# Interface mutations in an antibody Fv designed against a bacterial DUF2442 domain-containing protein

Target sequence: MNPRVKSVVPNKDFTLTVTFTNGEIGVLDMKPYLEIGIFKELKNWSLFSTVKPFMGTVQWIHDQDLCPDTVYLESSKLNLSGLAKTPGV

Starting Fv: VH: QVQLQQSGPRLVRPSQTLSLTCAISGDSASNNVLVQSWIRQSPSRGLEWLGRTYPYDDGKNDYAVSVKSRITVNPDTSRNQFTLQLNSVTPEDTALYYCARALLLSTDGYYIFFYWGQGTLVTVSS VL: QSALTQPASVSGSPGQSITISCTGTSSDVGYSDYVSWYQQHPDKAPKVLLYEVSKRFSGVSSRFSGSKSGNTASLTISGLQAEDQADYHCSSLTDSGLEVFGGGTKLTVL

Co-folded model of the target and the binder:
């Protein structure tokens, strides 16, 4: 089972910064979705910024949501080289 | 990999302006998910957050109350850099200065400093 | 004079557990769970250990754990190892949206 969304922050370039239950951080590009159906209105920043964590994924105020696996698999994972790491192995 | 390389003087006389530069490699200074910040460290005060600039938001800045009358943090995206200026320095400003880039993890303004420069020890004395 | 109070030093032997405290006020540590911990080895920049009191990023050892009660957050290091010898710093978001740090704690492993 893929990691689930723990937190989400909307960015002004219509990407999402997402933290996952396994401690990873990713950036999901929402721009392709903004041309599709119920997501089109999210081009308005006031609506885009309503995004919240919901049921292991993200949801906007008018019930737009994504499959949790889609959020994880399509997010570009950040290199967290600044973390304190355990030596070895 | 993202790396931050600091440059600037190591000795500054009292009442002068301390100027430091942080060069970004492996990423763009205009990356809209990371904010540029300055943090200093001294034996008496430990780590002290000084301020941040938002390269994606019309030069918006936040500064620590203790320095806000003297500090300027500027983006310099054309050179993939950002800078610190601290005016009217005194010996109390002697510290190890770090540039850092932070990621916003909550809309409540919660930042985590993932990327740090190597540090520049600045001494303020006659 | 740091905004958050940490012990200046702590020590422990390999294999033991130690706890480092970080005490603030209702305007910072007591205000929210936006408390972070950083590890700093000599002559190196700090690196993040924990966020939101107790959460680890991928790649951070489970030997590092965190908790909070009232205005005091705590970092616990179990199974202490020589490489854990470092300075440890807490930080907190304030109720005014700014950042404050503790004075730092030097951990010695003997």
């Amino acid at each position: 089972m893929n990691p689930r969304v723990k937190s989400v922050v909307p960015n002004k370039d219509f990407t999402l910064t997402v933290t996952f239950t396994n401690g990873e951080i990713g950036v999901l590009d929402m721009k392709p979705y903004l041309e599709i159906g119920i997501f089109k209105e999210l081009k308005n920043w006031s609506l885009f910024s309503t995004v919240k964590p919901f049921m292991g994924t993200v949801q906007w105020i008018h019930d737009q949501d994504l499959c949790p696996d889609t959020v994880y698999l399509e997010s570009s994972k950040l290199n967290l080289s600044g973390l304190a790491k355990t030596p070895g192995v | 990999q993202v790396q931050l390389q600091q440059s600037g003087p190591r000795l500054v006389r009292p009442s002068q302006t301390l100027s430091l530069t942080c060069a970004i490699s492996g990423d763009s200074a205009s990356n809209n998910v990371l904010v540029q910040s300055w943090i200093r460290q001294s034996p008496s005060r430990g780590l002290e957050w000084l301020g941040r600039t938002y390269p994606y938001d019309d030069g918006k800045n936040d500064y620590a109350v203790s320095v806000k009358s003297r500090i300027t943090v500027n983006p310099d995206t054309s050179r993939n850099q950002f800078t610190l200026q601290l005016n009217s320095v005194t010996p109390e400003d002697t510290a190890l200065y770090y540039c850092a880039r932070a990621l916003l993890l909550s809309t409540d303004g919660y930042y985590i400093f993932f990327y740090w420069g190597q540090g520049t020890l600045v001494t303020v004395s006659s | 004079q740091s905004a958050l109070t940490q012990p200046a030093s702590v020590s422990g032997s390999p294999g033991q557990s130690i706890t480092i405290s970080c005490t603030g006020t209702s305007s910072d540590v007591g205000y929210s769970d936006y408390v972070s911990w950083y590890q700093q080895h000599p002559d190196k920049a700090p690196k993040v250990l924990l966020y939101e009191v107790s959460k680890r990023f991928s790649g951070v050892s489970s030997r590092f754990s965190g908790s909070k009660s009232g205005n005091t957050a705590s970092l616990t290091i179990s199974g202490l190892q020589a490489e854990d010898q470092a300075d440890y710093h807490c930080s907190s978001l304030t109720d005014s949206g700014l950042e404050v740090f503790g004075g730092g704690t030097k951990l010695t492993v003997l």

In the starting model, CDR-H3 and CDR-L2 cover a target β-sheet surface that includes K6, V9, T17 and I25, along with loop residues L78, L80 and L83. CDR-H1 reaches target N11 and D13, and the light-chain framework meets the target's C-terminal tail. Numbering is sequential along each chain.

All structures and outcomes are computed rather than measured, and may be mistaken. Each candidate is built from and compared with the parent, the best design so far.

## 1. Heavy-chain Y115→Q and light-chain S58→Y

Heavy-chain Y115 hydrogen-bonds to the backbone of target N79, and light-chain S58 shares a backbone hydrogen bond with target G23. The candidate is predicted to be affinity-lowering and is dropped. It yields no reliable pose, so the cause is unresolved.

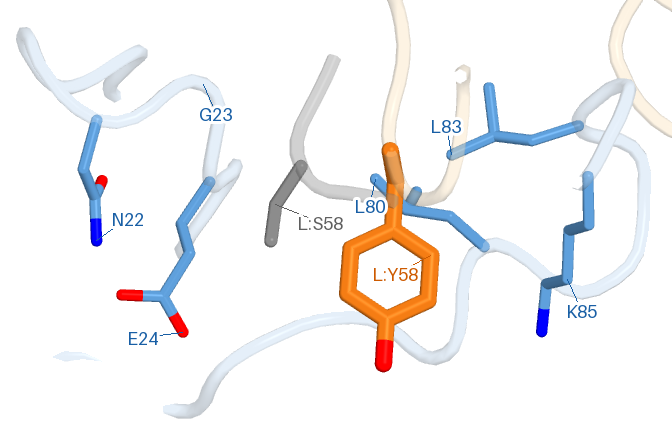
Light-chain S58→Y overlaid on the parent's pose near target N22, G23 and E24, with the old side chain gray, the new one orange and target residues blue. Only one of the repeated predictions is pictured each time, with dashes for its possible hydrogen bonds; the text goes by what most predictions agree on, which may be fewer bonds.

## 2. Heavy-chain L104→H and S106→R

Heavy-chain L104 rests on target V9, which heavy-chain S106 only grazes. Against the target, this candidate is predicted to perform far worse than the parent. Its placement is uncertain, but two polar side chains may be poor partners for a valine.

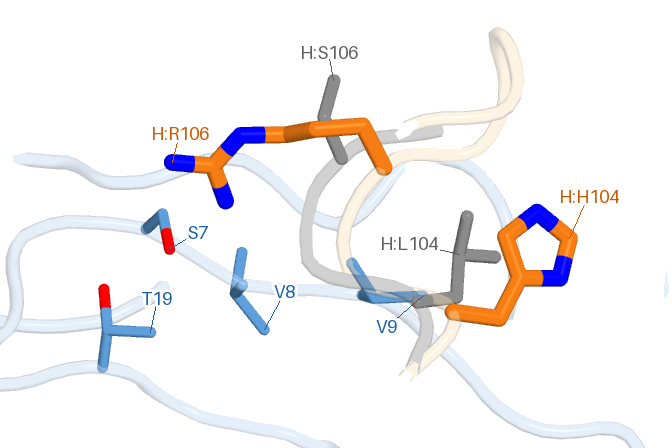
Heavy-chain L104→H and S106→R overlaid on the parent's pose near target S7, V9 and T19.

## 3. Light-chain Y51→Q and F57→Y

Light-chain Y51 brushes target K6 and T19, while light-chain F57 sits against target I25, L80 and L83. The computed result is a probable loss in affinity, and the parent stays. No dependable pose emerges. A hydroxyl among hydrophobic residues could be costly, as could removing the ring at position 51.

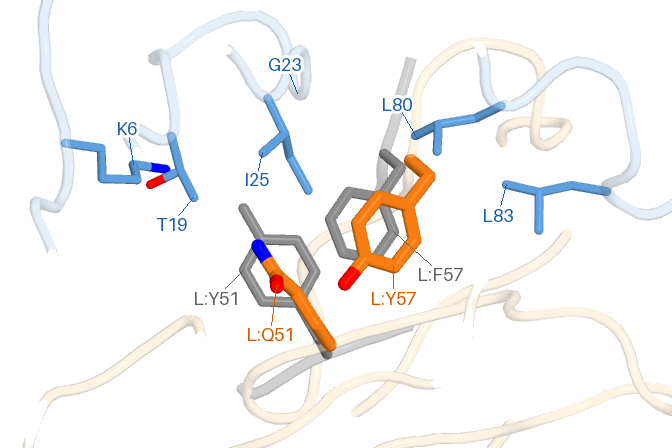
Light-chain Y51→Q and F57→Y with target K6, T19, I25, L80 and L83.

## 4. Light-chain K55→L

Light-chain K55, in CDR-L2, lies against target K6. Should it become leucine, recognition of the target is expected to improve, and this candidate becomes the parent.

Leucine keeps the contact, plausibly without the repulsion between two positive charges. The pose also shifts: heavy-chain L105 gains target T19 and the heavy-chain N-terminus reaches target S81, while some contacts with target L78, L80 and A84 lapse.

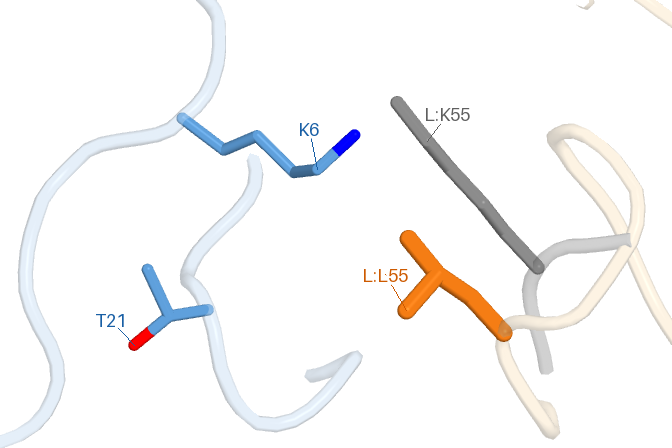
Light-chain K55→L with target K6 and T21.

## 5. Heavy-chain N32→S and light-chain F57→M

In this parent, heavy-chain N32 touches target D13, and light-chain F57 touches target I25 and L78. The pair is predicted to be strongly affinity-enhancing, and both mutations are carried forward.

The serine hydrogen-bonds to target D13, the methionine lies against target I25 and L80, and heavy-chain L103 regains target L78. A short hydroxyl may suit the aspartate, and a flexible nonpolar chain the hydrophobic patch, but their contributions cannot be separated.

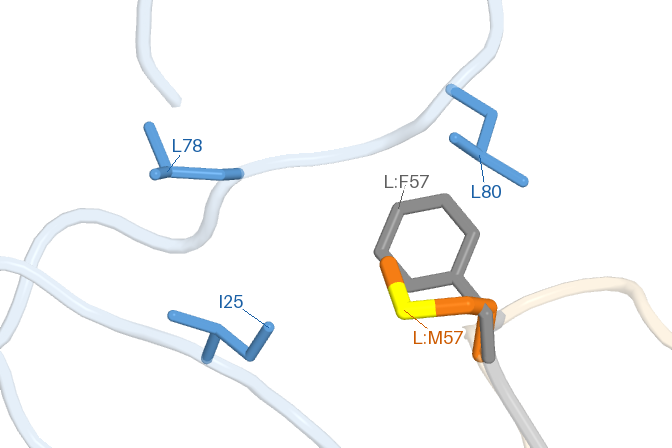
Light-chain F57→M with target I25, L78 and L80.

## 6. Heavy-chain V33→H and T107→W

Heavy-chain V33, in CDR-H1, contacts target V27, and heavy-chain T107, in CDR-H3, skims target V9 and P10. In the model, the candidate performs worse than the parent. Histidine keeps target V27 and tryptophan settles on target P10, so the contacts do not explain the decline. A polar imidazole may be ill matched to the valine.

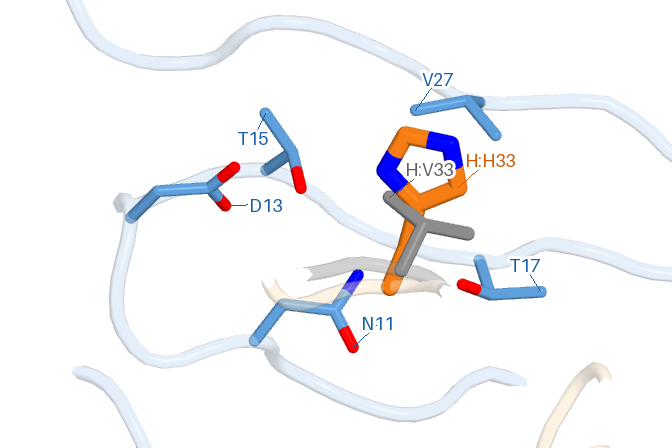
Heavy-chain V33→H with target T15, T17 and V27.

## 7. Heavy-chain S106→Y

Heavy-chain S106 makes only glancing contact with target V9. The prediction for tyrosine is a probable loss in affinity, so serine stays. The ring reaches target S7 and heavy-chain T107 gains target V9, added contacts that leave the loss unexplained.

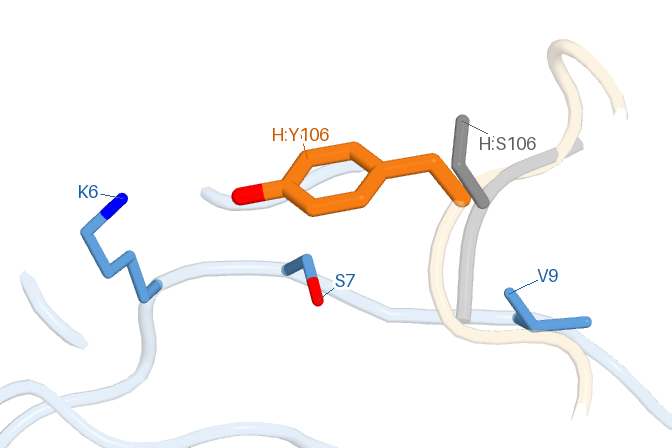
Heavy-chain S106→Y with target K6, S7 and V9.

## 8. Heavy-chain I112→W

Heavy-chain I112, in CDR-H3, lightly touches target I25. With tryptophan here, recognition is expected to deteriorate sharply. The complex cannot be modelled reliably. The bulky indole may crowd the interface or distort the loop.

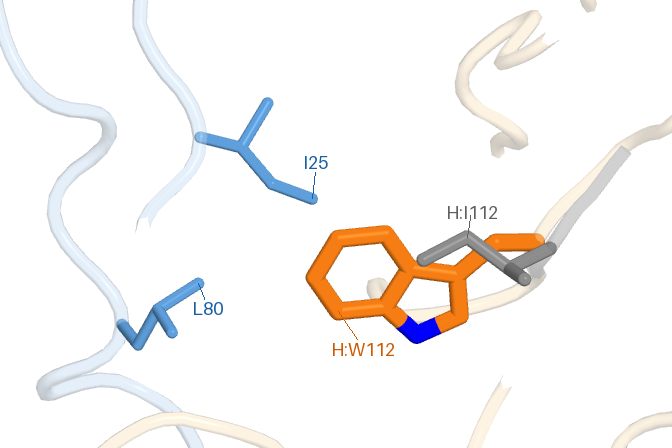
Heavy-chain I112→W with target I25 and L80.

## 9. Heavy-chain S32→R and D57→G

Heavy-chain S32 hydrogen-bonds to target D13, whereas heavy-chain D57, in CDR-H2, has no consistent target contact. The candidate is computed to be strongly affinity-lowering.

Arginine touches target D13 but loses the hydrogen bond, despite its complementary charge. Heavy-chain L105 also loses its backbone hydrogen bond to target S7. Arginine may be too long here, or the glycine, still without a target partner, may loosen CDR-H2.

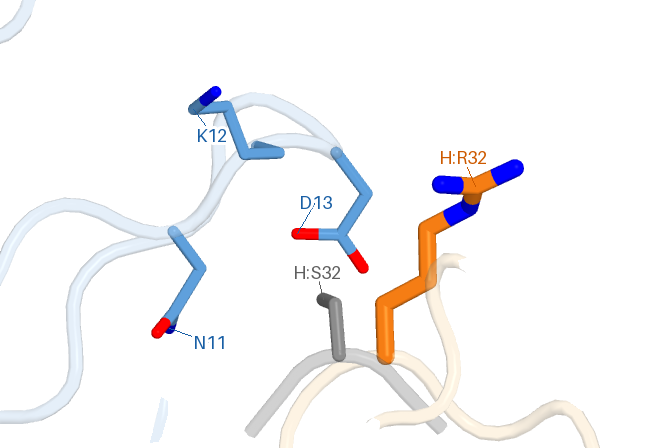
Heavy-chain S32→R with target N11, K12 and D13.

## 10. Heavy-chain Y56→R and F114→L

Heavy-chain Y56, in CDR-H2, leans on target K12, and heavy-chain F114, in CDR-H3, spans target L78, N79 and L80. Predicted performance is worse than the parent's.

Arginine merely grazes target D13, leucine keeps only target L78, and heavy-chain L103 loses that same residue. Reduced packing or a positive charge near target K12 could be responsible.

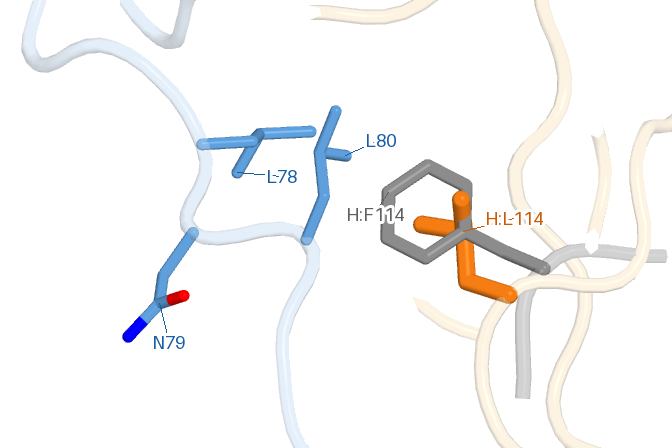
Heavy-chain F114→L with target L78, N79 and L80.

## 11. Heavy-chain V33→Y and light-chain E52→D

Heavy-chain V33 contacts target V27, and light-chain E52, in CDR-L2, forms a salt bridge with target K6. The model indicates a probable gain in affinity, and the candidate becomes the parent.

Tyrosine reaches both target V27 and L78, while aspartate preserves the salt bridge. Wider hydrophobic coverage is a plausible cause, although the shorter acid may also contribute.

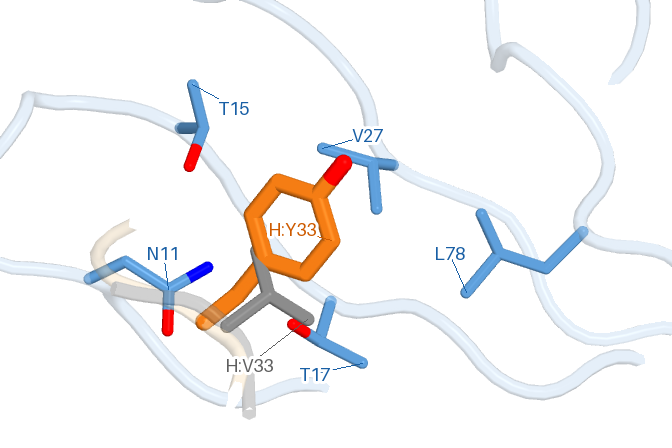
Heavy-chain V33→Y with target T15, V27 and L78.

## 12. Heavy-chain L104→V and light-chain L55→F

Heavy-chain L104 rests on target V9, and light-chain L55 on target K6 and G23. Should both mutations be made, recognition is expected to deteriorate.

Phenylalanine adds target T21, and light-chain S58 engages target G23 and E24. However, valine scarcely reaches target V9, and heavy-chain L105 loses target S7, T19 and I25. Looser CDR-H3 packing may outweigh the light-chain additions.

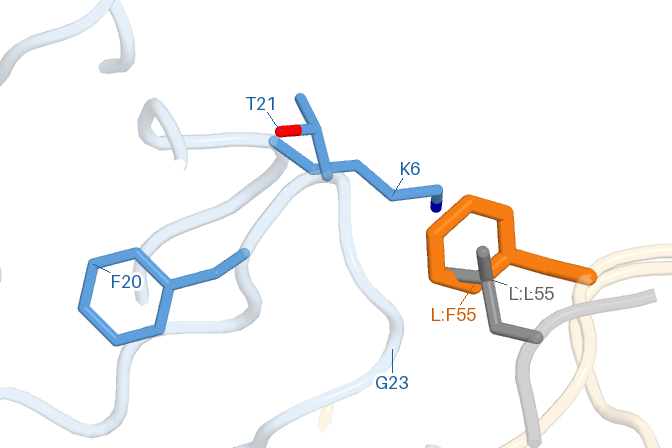
Light-chain L55→F with target K6, T21 and G23.

## 13. Heavy-chain F114→L

Heavy-chain F114, still against target L78, N79 and L80, is now mutated alone. The change is predicted to be affinity-preserving, and the parent is retained.

Leucine only brushes target L78, and heavy-chain L103 trades target L78 for T17. The ring thus appears dispensable. This points toward heavy-chain Y56→R as the liability in candidate 10, although the parents differ.

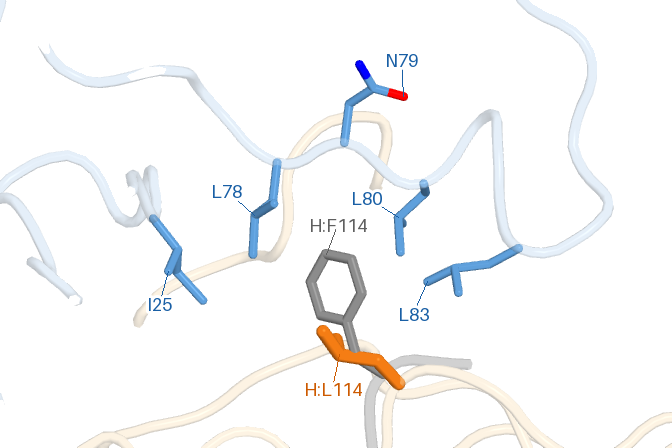
Heavy-chain F114→L with target I25, L78, N79 and L80.

## 14. Heavy-chain L103→Y

Heavy-chain L103, in CDR-H3, contacts target I25 and L78. The candidate's modelled performance is on par with the parent, which stays.

Tyrosine keeps target L78 but gives up I25. Heavy-chain S32 gains hydrogen bonds to the backbone of target K12 and D13, and heavy-chain Y33 adds target T15, possibly offsetting the lost packing.

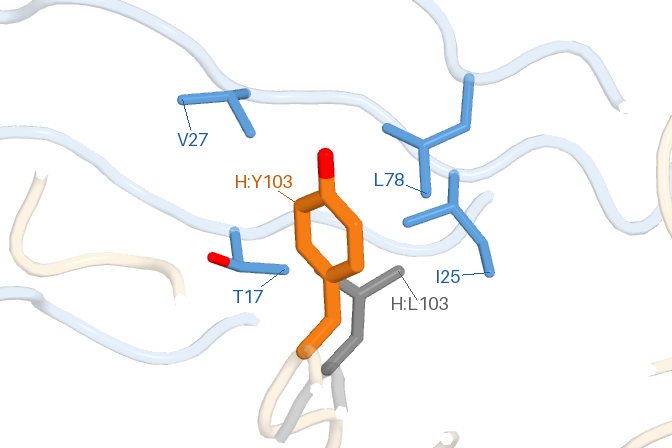
Heavy-chain L103→Y with target T17, I25, V27 and L78.

## 15. Light-chain L55→M

Light-chain L55 touches target K6 and G23. Methionine probably makes no real difference to predicted affinity and is not adopted.

It contacts target K6 and T21, suggesting that either uncharged chain suits this position. Heavy-chain L105 loses its hydrogen bond to target S7 and its contact with target T19 at no evident net cost.

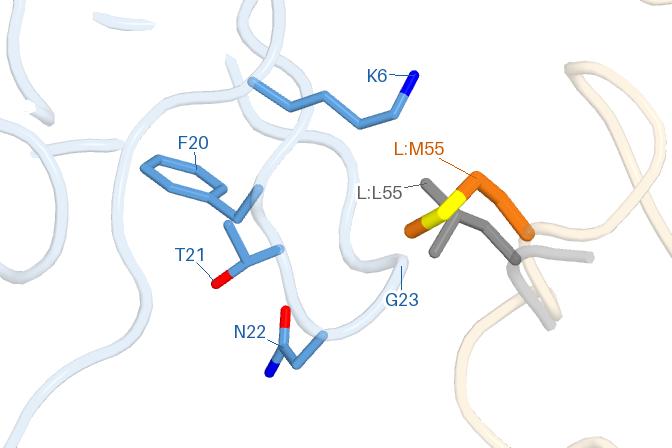
Light-chain L55→M with target K6, T21 and G23.

## 16. Heavy-chain L105→I and light-chain D52→E

Heavy-chain L105 covers target T19 and I25, and its backbone hydrogen-bonds to target S7. Light-chain D52 forms a salt bridge with target K6. With both mutations, recognition is expected to deteriorate.

The hydrogen bond and salt bridge persist, and heavy-chain T107 gains target V9, but isoleucine misses target I25. Its β-branched shape may fit less well, though the return to glutamate could also matter.

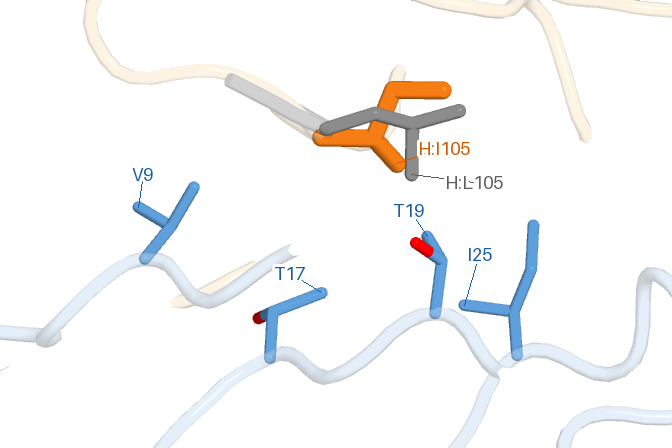
Heavy-chain L105→I with target V9, T17, T19 and I25.

## Best design and target preferences

Candidate 11 is the best overall, and its predicted binding is far better than that of the starting Fv. It carries heavy-chain N32→S and V33→Y with light-chain E52→D, K55→L and F57→M, and its interface is modelled with confidence.

Final Fv: VH: QVQLQQSGPRLVRPSQTLSLTCAISGDSASNSYLVQSWIRQSPSRGLEWLGRTYPYDDGKNDYAVSVKSRITVNPDTSRNQFTLQLNSVTPEDTALYYCARALLLSTDGYYIFFYWGQGTLVTVSS VL: QSALTQPASVSGSPGQSITISCTGTSSDVGYSDYVSWYQQHPDKAPKVLLYDVSLRMSGVSSRFSGSKSGNTASLTISGLQAEDQADYHCSSLTDSGLEVFGGGTKLTVL

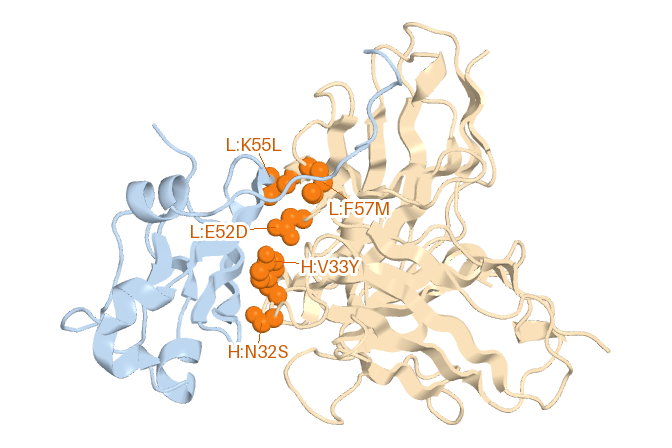
The final complex, with the target pale blue, the binder pale orange and side chains that differ from the start as orange spheres.

The predictions favor nonpolar coverage of target V9, I25, V27, L78 and L80. Heavy-chain Y33, L103, L104, L105 and F114 supply it, together with light-chain Y51 and M57. Heavy-chain position 103 tolerates tyrosine and 114 tolerates leucine, whereas leucine appears preferable at 104 and 105.

Around this patch, the favored design places a small hydrogen-bonding residue at heavy-chain 32 for target D13 and an aromatic ring at heavy-chain 56 for target K12. Target K6 is best met by an acid at light-chain 52 and by leucine or methionine at light-chain 55.

Single mutations argue against lysine at light-chain 55 and bulky aromatics at heavy-chain 106 and 112. Less directly, paired mutations disfavor arginine at heavy-chain 32 and 56, and added polarity at heavy-chain 104 and light-chain 57.